User: The target is a CPCC family cysteine-rich protein from Alphaproteobacteria: MNLQLCPCCQLPTLEQRNRFDVCVVCFWEDDSQDDPHADEVWHGPNGDYSLARARQNFANHFHMYDAGKGIPEVEFPSAARKRLLGYVQSNSTQINGAKLAALIEDWHER
The starting binder is a nanobody: DVQLQASGGGSVQAGGSLRLSCVASQNILRYTMIGWYRQVPGSQRERVALIIFDGFDLAGSVEGRFTISRDNAKNSIYLQMNNLKPEDSAVYYCRALGRRNYWGQGTQVTVSS

Folding the sequences together gives this model.
Amino acid sequence: MNLQLCPCCQLPTLEQRNRFDVCVVCFWEDDSQDDPHADEVWHGPNGDYSLARARQNFANHFHMYDAGKGIPEVEFPSAARKRLLGYVQSNSTQINGAKLAALIEDWHER
Amino acid sequence: DVQLQASGGGSVQAGGSLRLSCVASQNILRYTMIGWYRQVPGSQRERVALIIFDGFDLAGSVEGRFTISRDNAKNSIYLQMNNLKPEDSAVYYCRALGRRNYWGQGTQVTVSS
């Protein structure tokens, strides 16, 4: 399967764009927001986050939310999520889609 | 496949409360992000409240008024909605997220001014 890139984190995590799928790495829900509209807040599934803000957050700490969000898995990730993020950080220019999918499955099976 | 059954909608006056329930047919709570969305006709679905593993995320518009909770023994999640406002009127859906997306049938919430 040829996964599509999440507009927030640019990882191949979406089956299709514009279907309200959630990127399992950064948690952005794909409401069709993309560039020329990235600075806008659409108030849909992503609440008060613009895509641009979500992108900054991902660059800083690998998820769409502001720092200090009270979600344990993003603040204190499991071993499975750490392995997923480690792969993403080490291979940012050459992500293997099958390897990424396997890491995501391991994380969701935890 | 997972089936999700939402209930508890209805009509109330502004300032009132409702409690929505969603029962899952399988123990999906350990694997998925699960929560509540709402939709007004002609608008995008809005994410209201989400359980992400052991944490909770609430939309800013409902913080302080809504509480999401889960009862793993009953394969259920709940949305306690207090101090309801007319803008909370919508069809509310529960959703389970993971490797696949599962949607429950909607339950109508109508808040009169």
Where do they meet?

Reply: The site includes target strands bearing F20, V22, F27 and E29, and helices bearing E73, E105 and W107. The binder's CDR loops and framework both reach it. Numbering is sequential along each chain, not by an antibody scheme. All structures and binding effects here are computed, not measured. Each trial is compared with the baseline, the best design so far.

User: Do M33T and D57W together strengthen, weaken or preserve binding?

Reply: They weaken it, by this estimate. In the starting binder, M33 in CDR1 rests on target V22 and F27, and D57 in CDR2 forms a salt bridge with target K69. The substitutions shorten a hydrophobic side chain and remove a charge. The variant has no reliable pose, and either could be responsible.

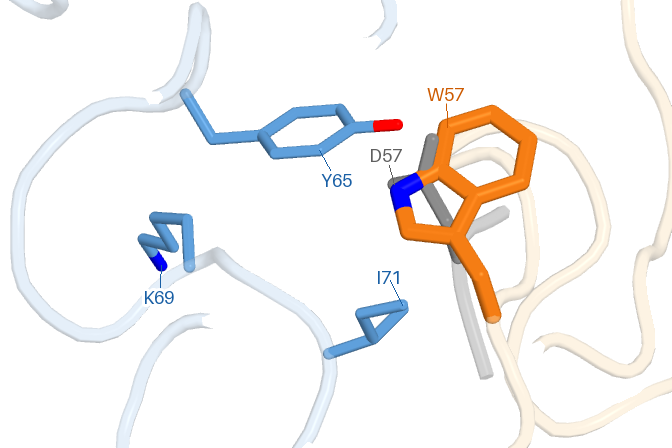
D57W near target Y65, K69 and I71, with the old side chain gray, the new one orange and target residues blue. Each close-up shows one of several predicted models, with close polar atoms joined by dashes; the text goes by what most predictions agree on, which may be fewer bonds.

User: My budget only covers improvements. Does L97D with R99I qualify?

Reply: It doesn't; predicted binding goes down. In CDR3, L97 lies against target V22, and R99 pairs with target E109. Adding an acid and removing a base plausibly suits this acidic surface poorly, but no dependable pose emerges to check that.

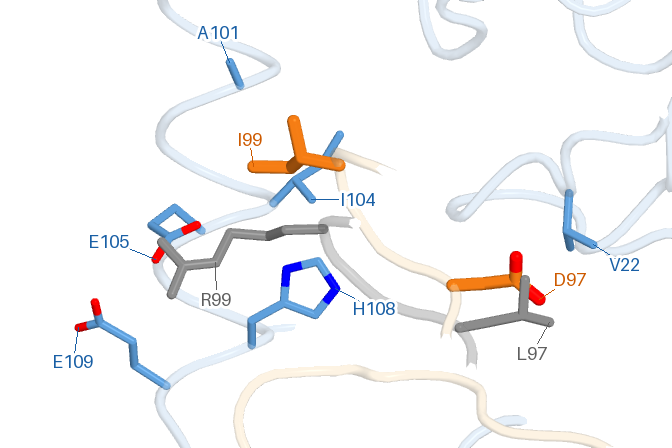
L97D and R99I near target V22, E105 and E109.

User: Before I order F53Y with R100S, how does the pair affect binding?

Reply: It is predicted to help, and becomes the baseline. Binder position 53 in CDR2 sits against target E73, W107 and R110 with either ring, while position 100 in CDR3 has no persistent contact before or after. The contacts don't explain the gain or assign it to either substitution.

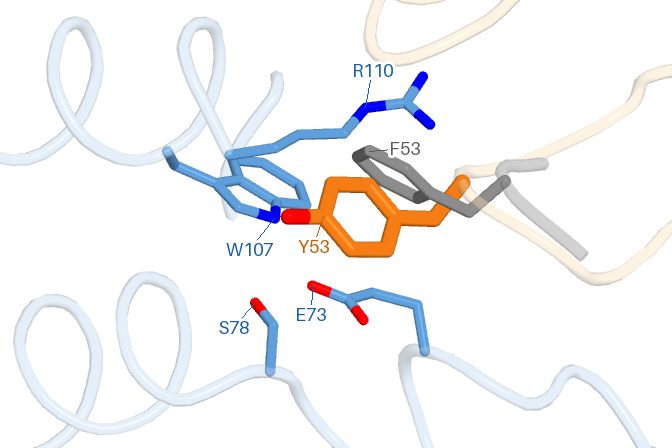
F53Y among target E73, S78, W107 and R110.

User: For my report, what is the expected effect of Y31D?

Reply: It is expected to diminish binding. Binder Y31 in CDR1 has no lasting contact, and the aspartate only grazes target H108. Elsewhere, binder M33 gains packing on target V24, and binder D57 on target K69. These contacts leave the decline unexplained, and Y31 stays.

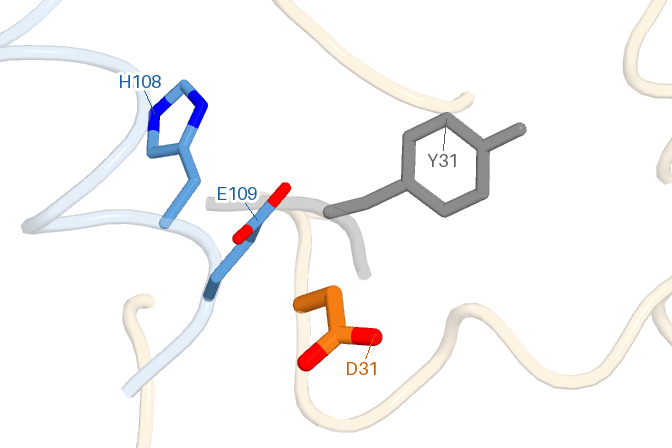
Y31D near target H108 and E109, with the old binder laid onto the new pose.

User: Is I52V likely to make the binder stickier?

Reply: Yes, much stickier in the prediction, and it joins the baseline. In CDR2, isoleucine touches target F27 and I71, whereas valine touches target I71, E73 and W107. Binder Y53 gains a hydrogen bond to the backbone of target W107, and binder D57 settles against target G70. The smaller side chain may let the loop seat more closely.

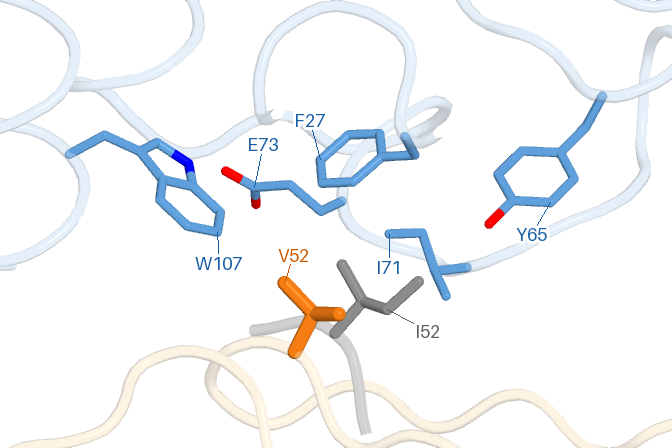
I52V among target F27, Y65, I71, E73 and W107.

User: After N101H, does the binder bind more or less avidly?

Reply: Apparently neither; predicted binding is about the same. Both side chains at this CDR3 position hydrogen-bond to target D21, so histidine seems to do the same job. The baseline keeps N101.

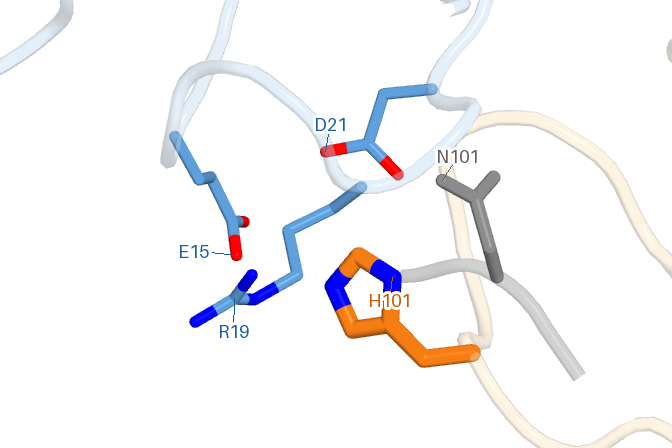
N101H near target E15, R19 and D21, with the old binder laid onto the new pose.

User: What is your best estimate for F56D with R95Y?

Reply: They weaken binding greatly, by this estimate. Binder F56 in CDR2 only brushes target P72. R95 in CDR3 packs against target F20, hydrogen-bonds to its backbone and forms a salt bridge with target E29. Losing that arginine is the likelier cause, though the substitutions come together and the variant cannot be placed with confidence.

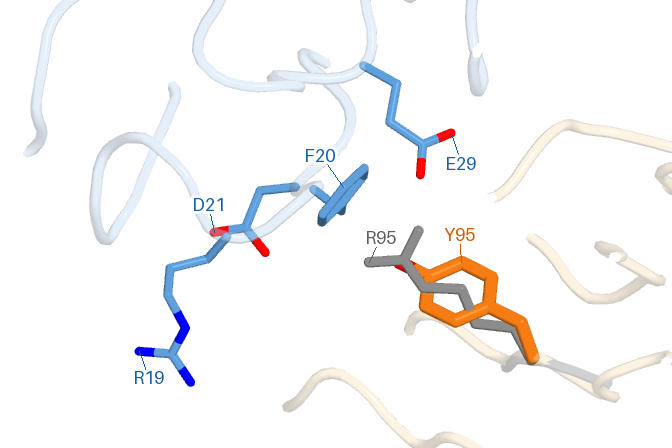
R95Y near target F20 and E29, with the variant laid onto the earlier design's pose.

User: Does L29W with Y53F earn a place in my budget?

Reply: It doesn't; predicted binding drops. Binder position 29 in CDR1 goes from no stable contact to skimming target R110. F53 keeps the packing on target E73, W107 and R110, but loses target S78 and the hydrogen bond to the W107 backbone. The missing hydroxyl may matter, although the new tryptophan could contribute.

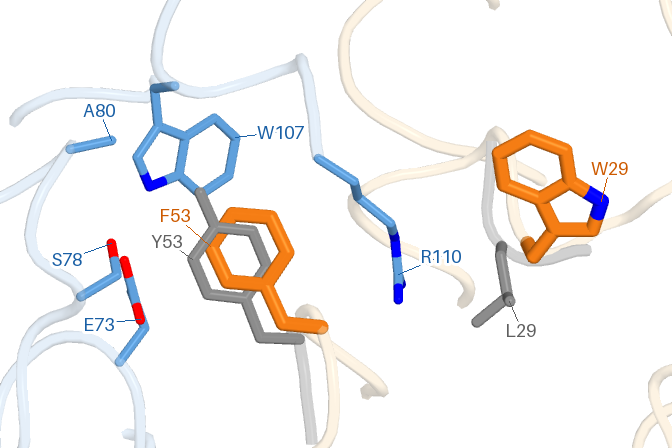
L29W and Y53F near target E73, S78, W107 and R110.

User: Before Y53F with L97E goes on the order sheet, does it help or hurt?

Reply: Predicted binding suffers badly, and no convincing pose remains. The binder again loses the Y53 hydroxyl, and an acid replaces the leucine against target V22. Nearby target D21 might repel the glutamate, but its share of the loss is uncertain.

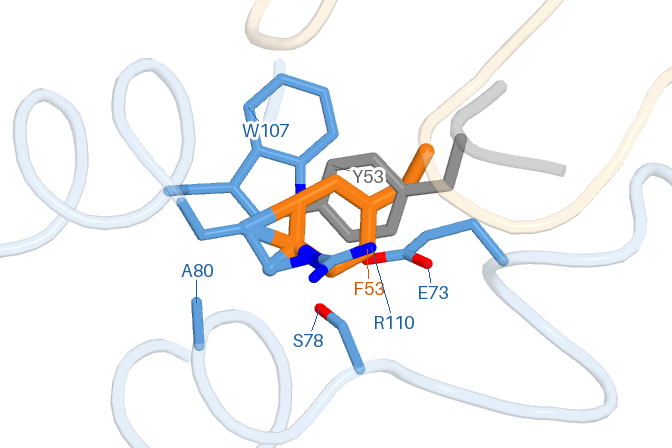
Y53F near target E73, S78, W107 and R110.

User: Briefly, what should I expect from M33I with V52Y?

Reply: Expect sharply diminished binding. Binder M33 lies across target V22, F27 and W107, and binder V52 fits against target I71, E73 and W107. Branching at 33 or a bulky ring at 52 could disturb that fit. The variant's placement is too uncertain to say which.

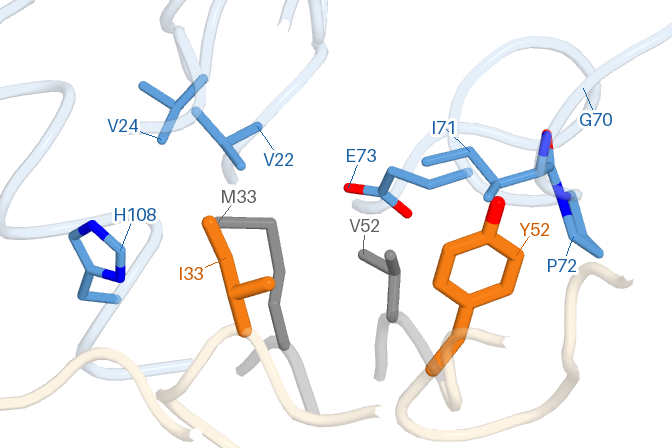
M33I and V52Y near target V22, V24, I71 and E73, with the variant laid onto the earlier design's pose.

User: Is R99Y likely to make it stickier?

Reply: No, it is predicted to be far less sticky. Binder R99 forms salt bridges with target E105 and E109, while tyrosine merely grazes target E15. In this baseline, the substitution seems to leave that acidic patch without a positive partner.

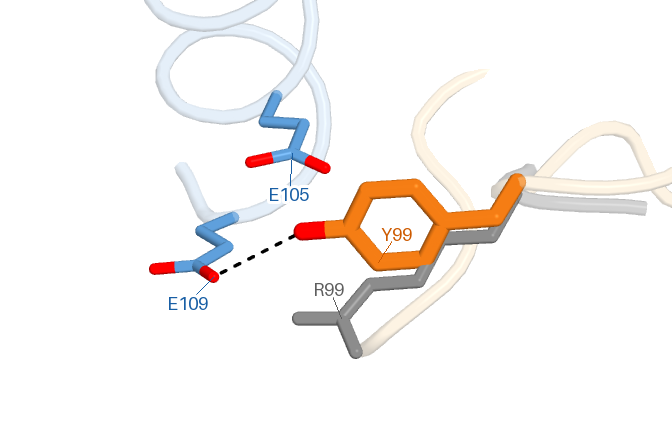
R99Y near target E105 and E109.

User: Does T32M make it bind more or less avidly?

Reply: Much less avidly, the prediction suggests. Binder T32 in CDR1 nestles against target W107 and H108 and hydrogen-bonds to the histidine. Methionine is longer and has no hydroxyl, and the variant finds no trustworthy pose. This spot probably needs something small and polar.

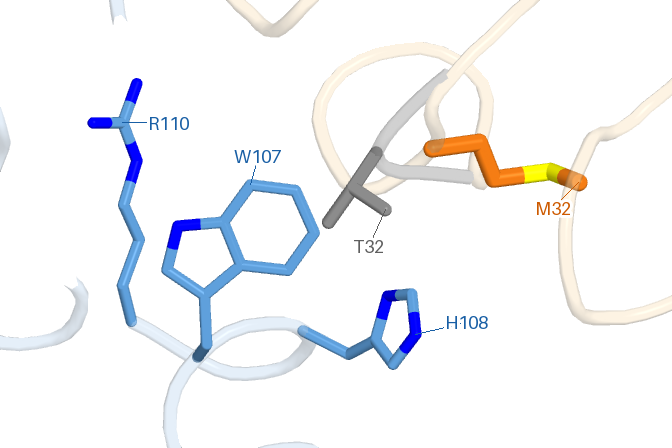
T32M beside target W107, H108 and R110.

User: Does Y53G strengthen, weaken or preserve binding?

Reply: It weakens binding severely, by this estimate. Binder Y53 covers target E73, S78, W107 and R110 and bonds to the W107 backbone. Glycine retains only a faint touch on R110, and binder D57 leaves target G70. This lone substitution suggests that the tyrosine supports much of the CDR2 interface.

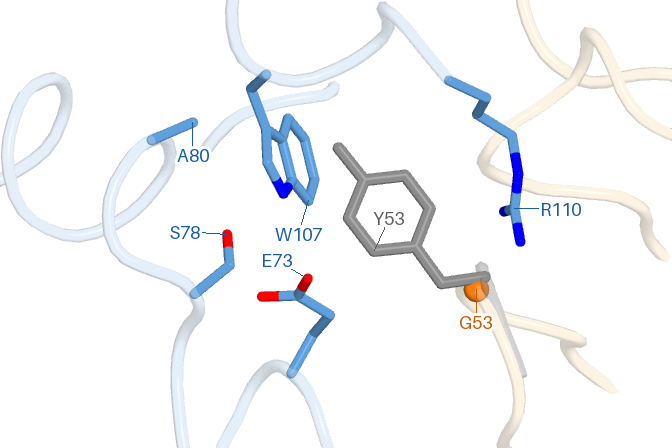
Y53G among target E73, S78, W107 and R110.

User: Is Y53Q with R95F worth funding as an improvement?

Reply: No; predicted binding falls steeply. Binder Q53 hydrogen-bonds to target E73 and R110 but gives up target W107. Binder F95 touches target V22 instead of holding target F20 and E29. The pose shifts: binder T32 loses its packing on target H108, and binder M33 trades target V22 and W107 for I71. New contacts, including a salt bridge from binder R30 to target E109, apparently don't compensate.

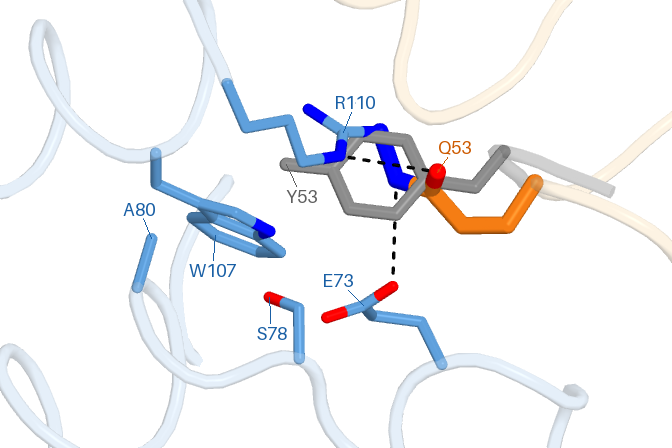
Y53Q near target E73, S78, W107 and R110.

User: Before I order M33I with R99W, what happens to binding?

Reply: It is predicted to suffer heavily, with no credible pose. The pair alters binder M33, which packs against target V22, F27 and W107, and removes the charge facing target E105 and E109. The R99Y trial suggests that losing this charge could be enough here, so the effect of M33I stays unclear.

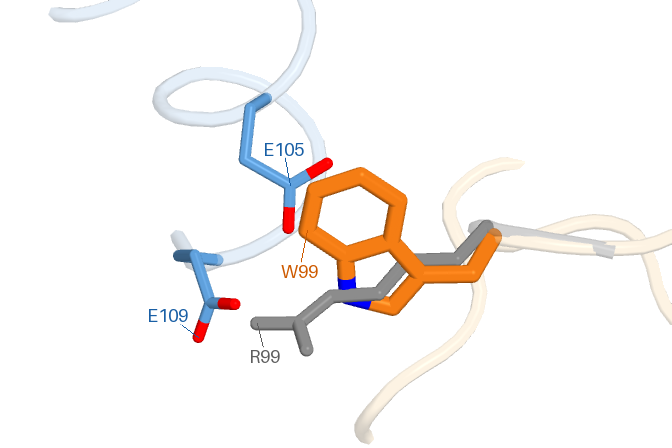
R99W near target E105 and E109, with the variant laid onto the earlier design's pose.

User: What is the expected effect of L97Q with G98R?

Reply: They are expected to enhance binding greatly, and both enter the baseline. Binder Q97 keeps the packing on target V22, adds target D21 and hydrogen-bonds to the V22 backbone. Binder position 98 swaps a backbone hydrogen bond to target H108 for packing against it, plus salt bridges with target E105 and E109. Further along CDR3, S100 gains a hydrogen bond to target E15 and N101 to the backbone of target R19, though R95 loses its packing on target F20. Both new side chains look well matched, and their contributions can't be separated.

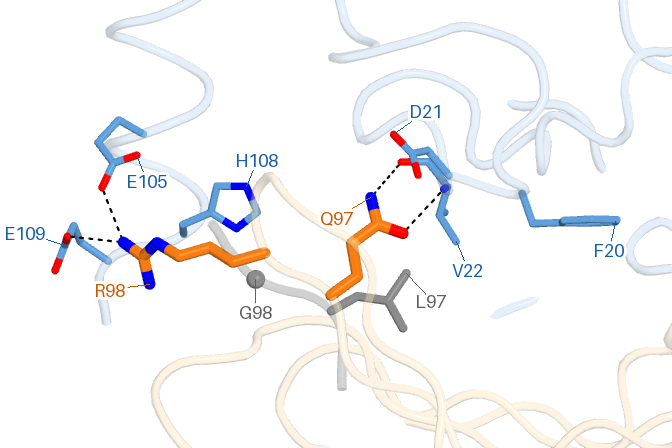
L97Q and G98R near target D21, V22, E105, H108 and E109.

User: Is T32S with R99W likely to make it stickier?

Reply: No, predicted binding is essentially unchanged, so the baseline stands. Binder S32 keeps threonine's packing on target W107 and H108 and its hydrogen bond to H108. Binder W99 replaces the salt bridge to target E105 with a hydrogen bond, and lies against target L3, A101, I104 and H108. With binder R98 now serving the acidic patch, the charge at 99 may be dispensable.

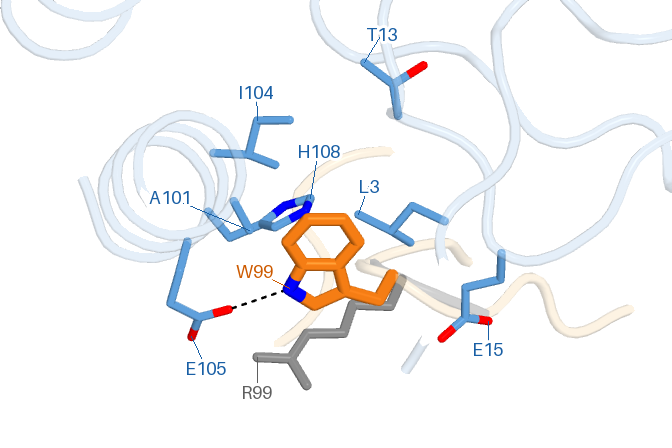
R99W among target L3, A101, I104, E105 and H108.

User: Which design is best overall?

Reply: The one carrying I52V, F53Y, L97Q, G98R and R100S. It is predicted to bind far better than the start, with a confidently modelled interface.
Its sequence is: DVQLQASGGGSVQAGGSLRLSCVASQNILRYTMIGWYRQVPGSQRERVALIVYDGFDLAGSVEGRFTISRDNAKNSIYLQMNNLKPEDSAVYYCRAQRRSNYWGQGTQVTVSS

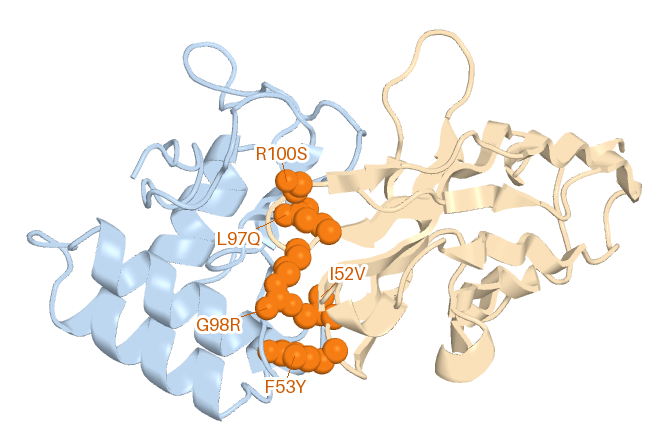
The final complex, with the target pale blue, the binder pale orange and side chains that differ from the start as orange spheres.

User: What does this target want from a binder?

Reply: Around target W107, the predictions favor a compact hydrophobic valine at binder 52, a tyrosine at 53 that both packs and bonds to the backbone, and a small hydroxyl side chain at 32 for target H108. Binder M33 covers the hydrophobic patch at target V22, although its replacements appear only in pairs.

They also favor positive charge facing the target's acids: arginine at binder 98 or 99 for E105 and E109, and R95 for E29. Framework Y37 and R47 also hold target E29, but no trial varies them. Neutral glutamine at binder 97, alongside R98, suits the target strand at V22.

The predictions argue against methionine at binder 32, stripping the ring from 53, and leaving target E105 and E109 without an arginine. Aspartate at binder 31 also fares worse, for unclear reasons. Bulk at 52, aromatics at 95 and acids at 97 look unfavorable too, though that evidence comes only from paired substitutions.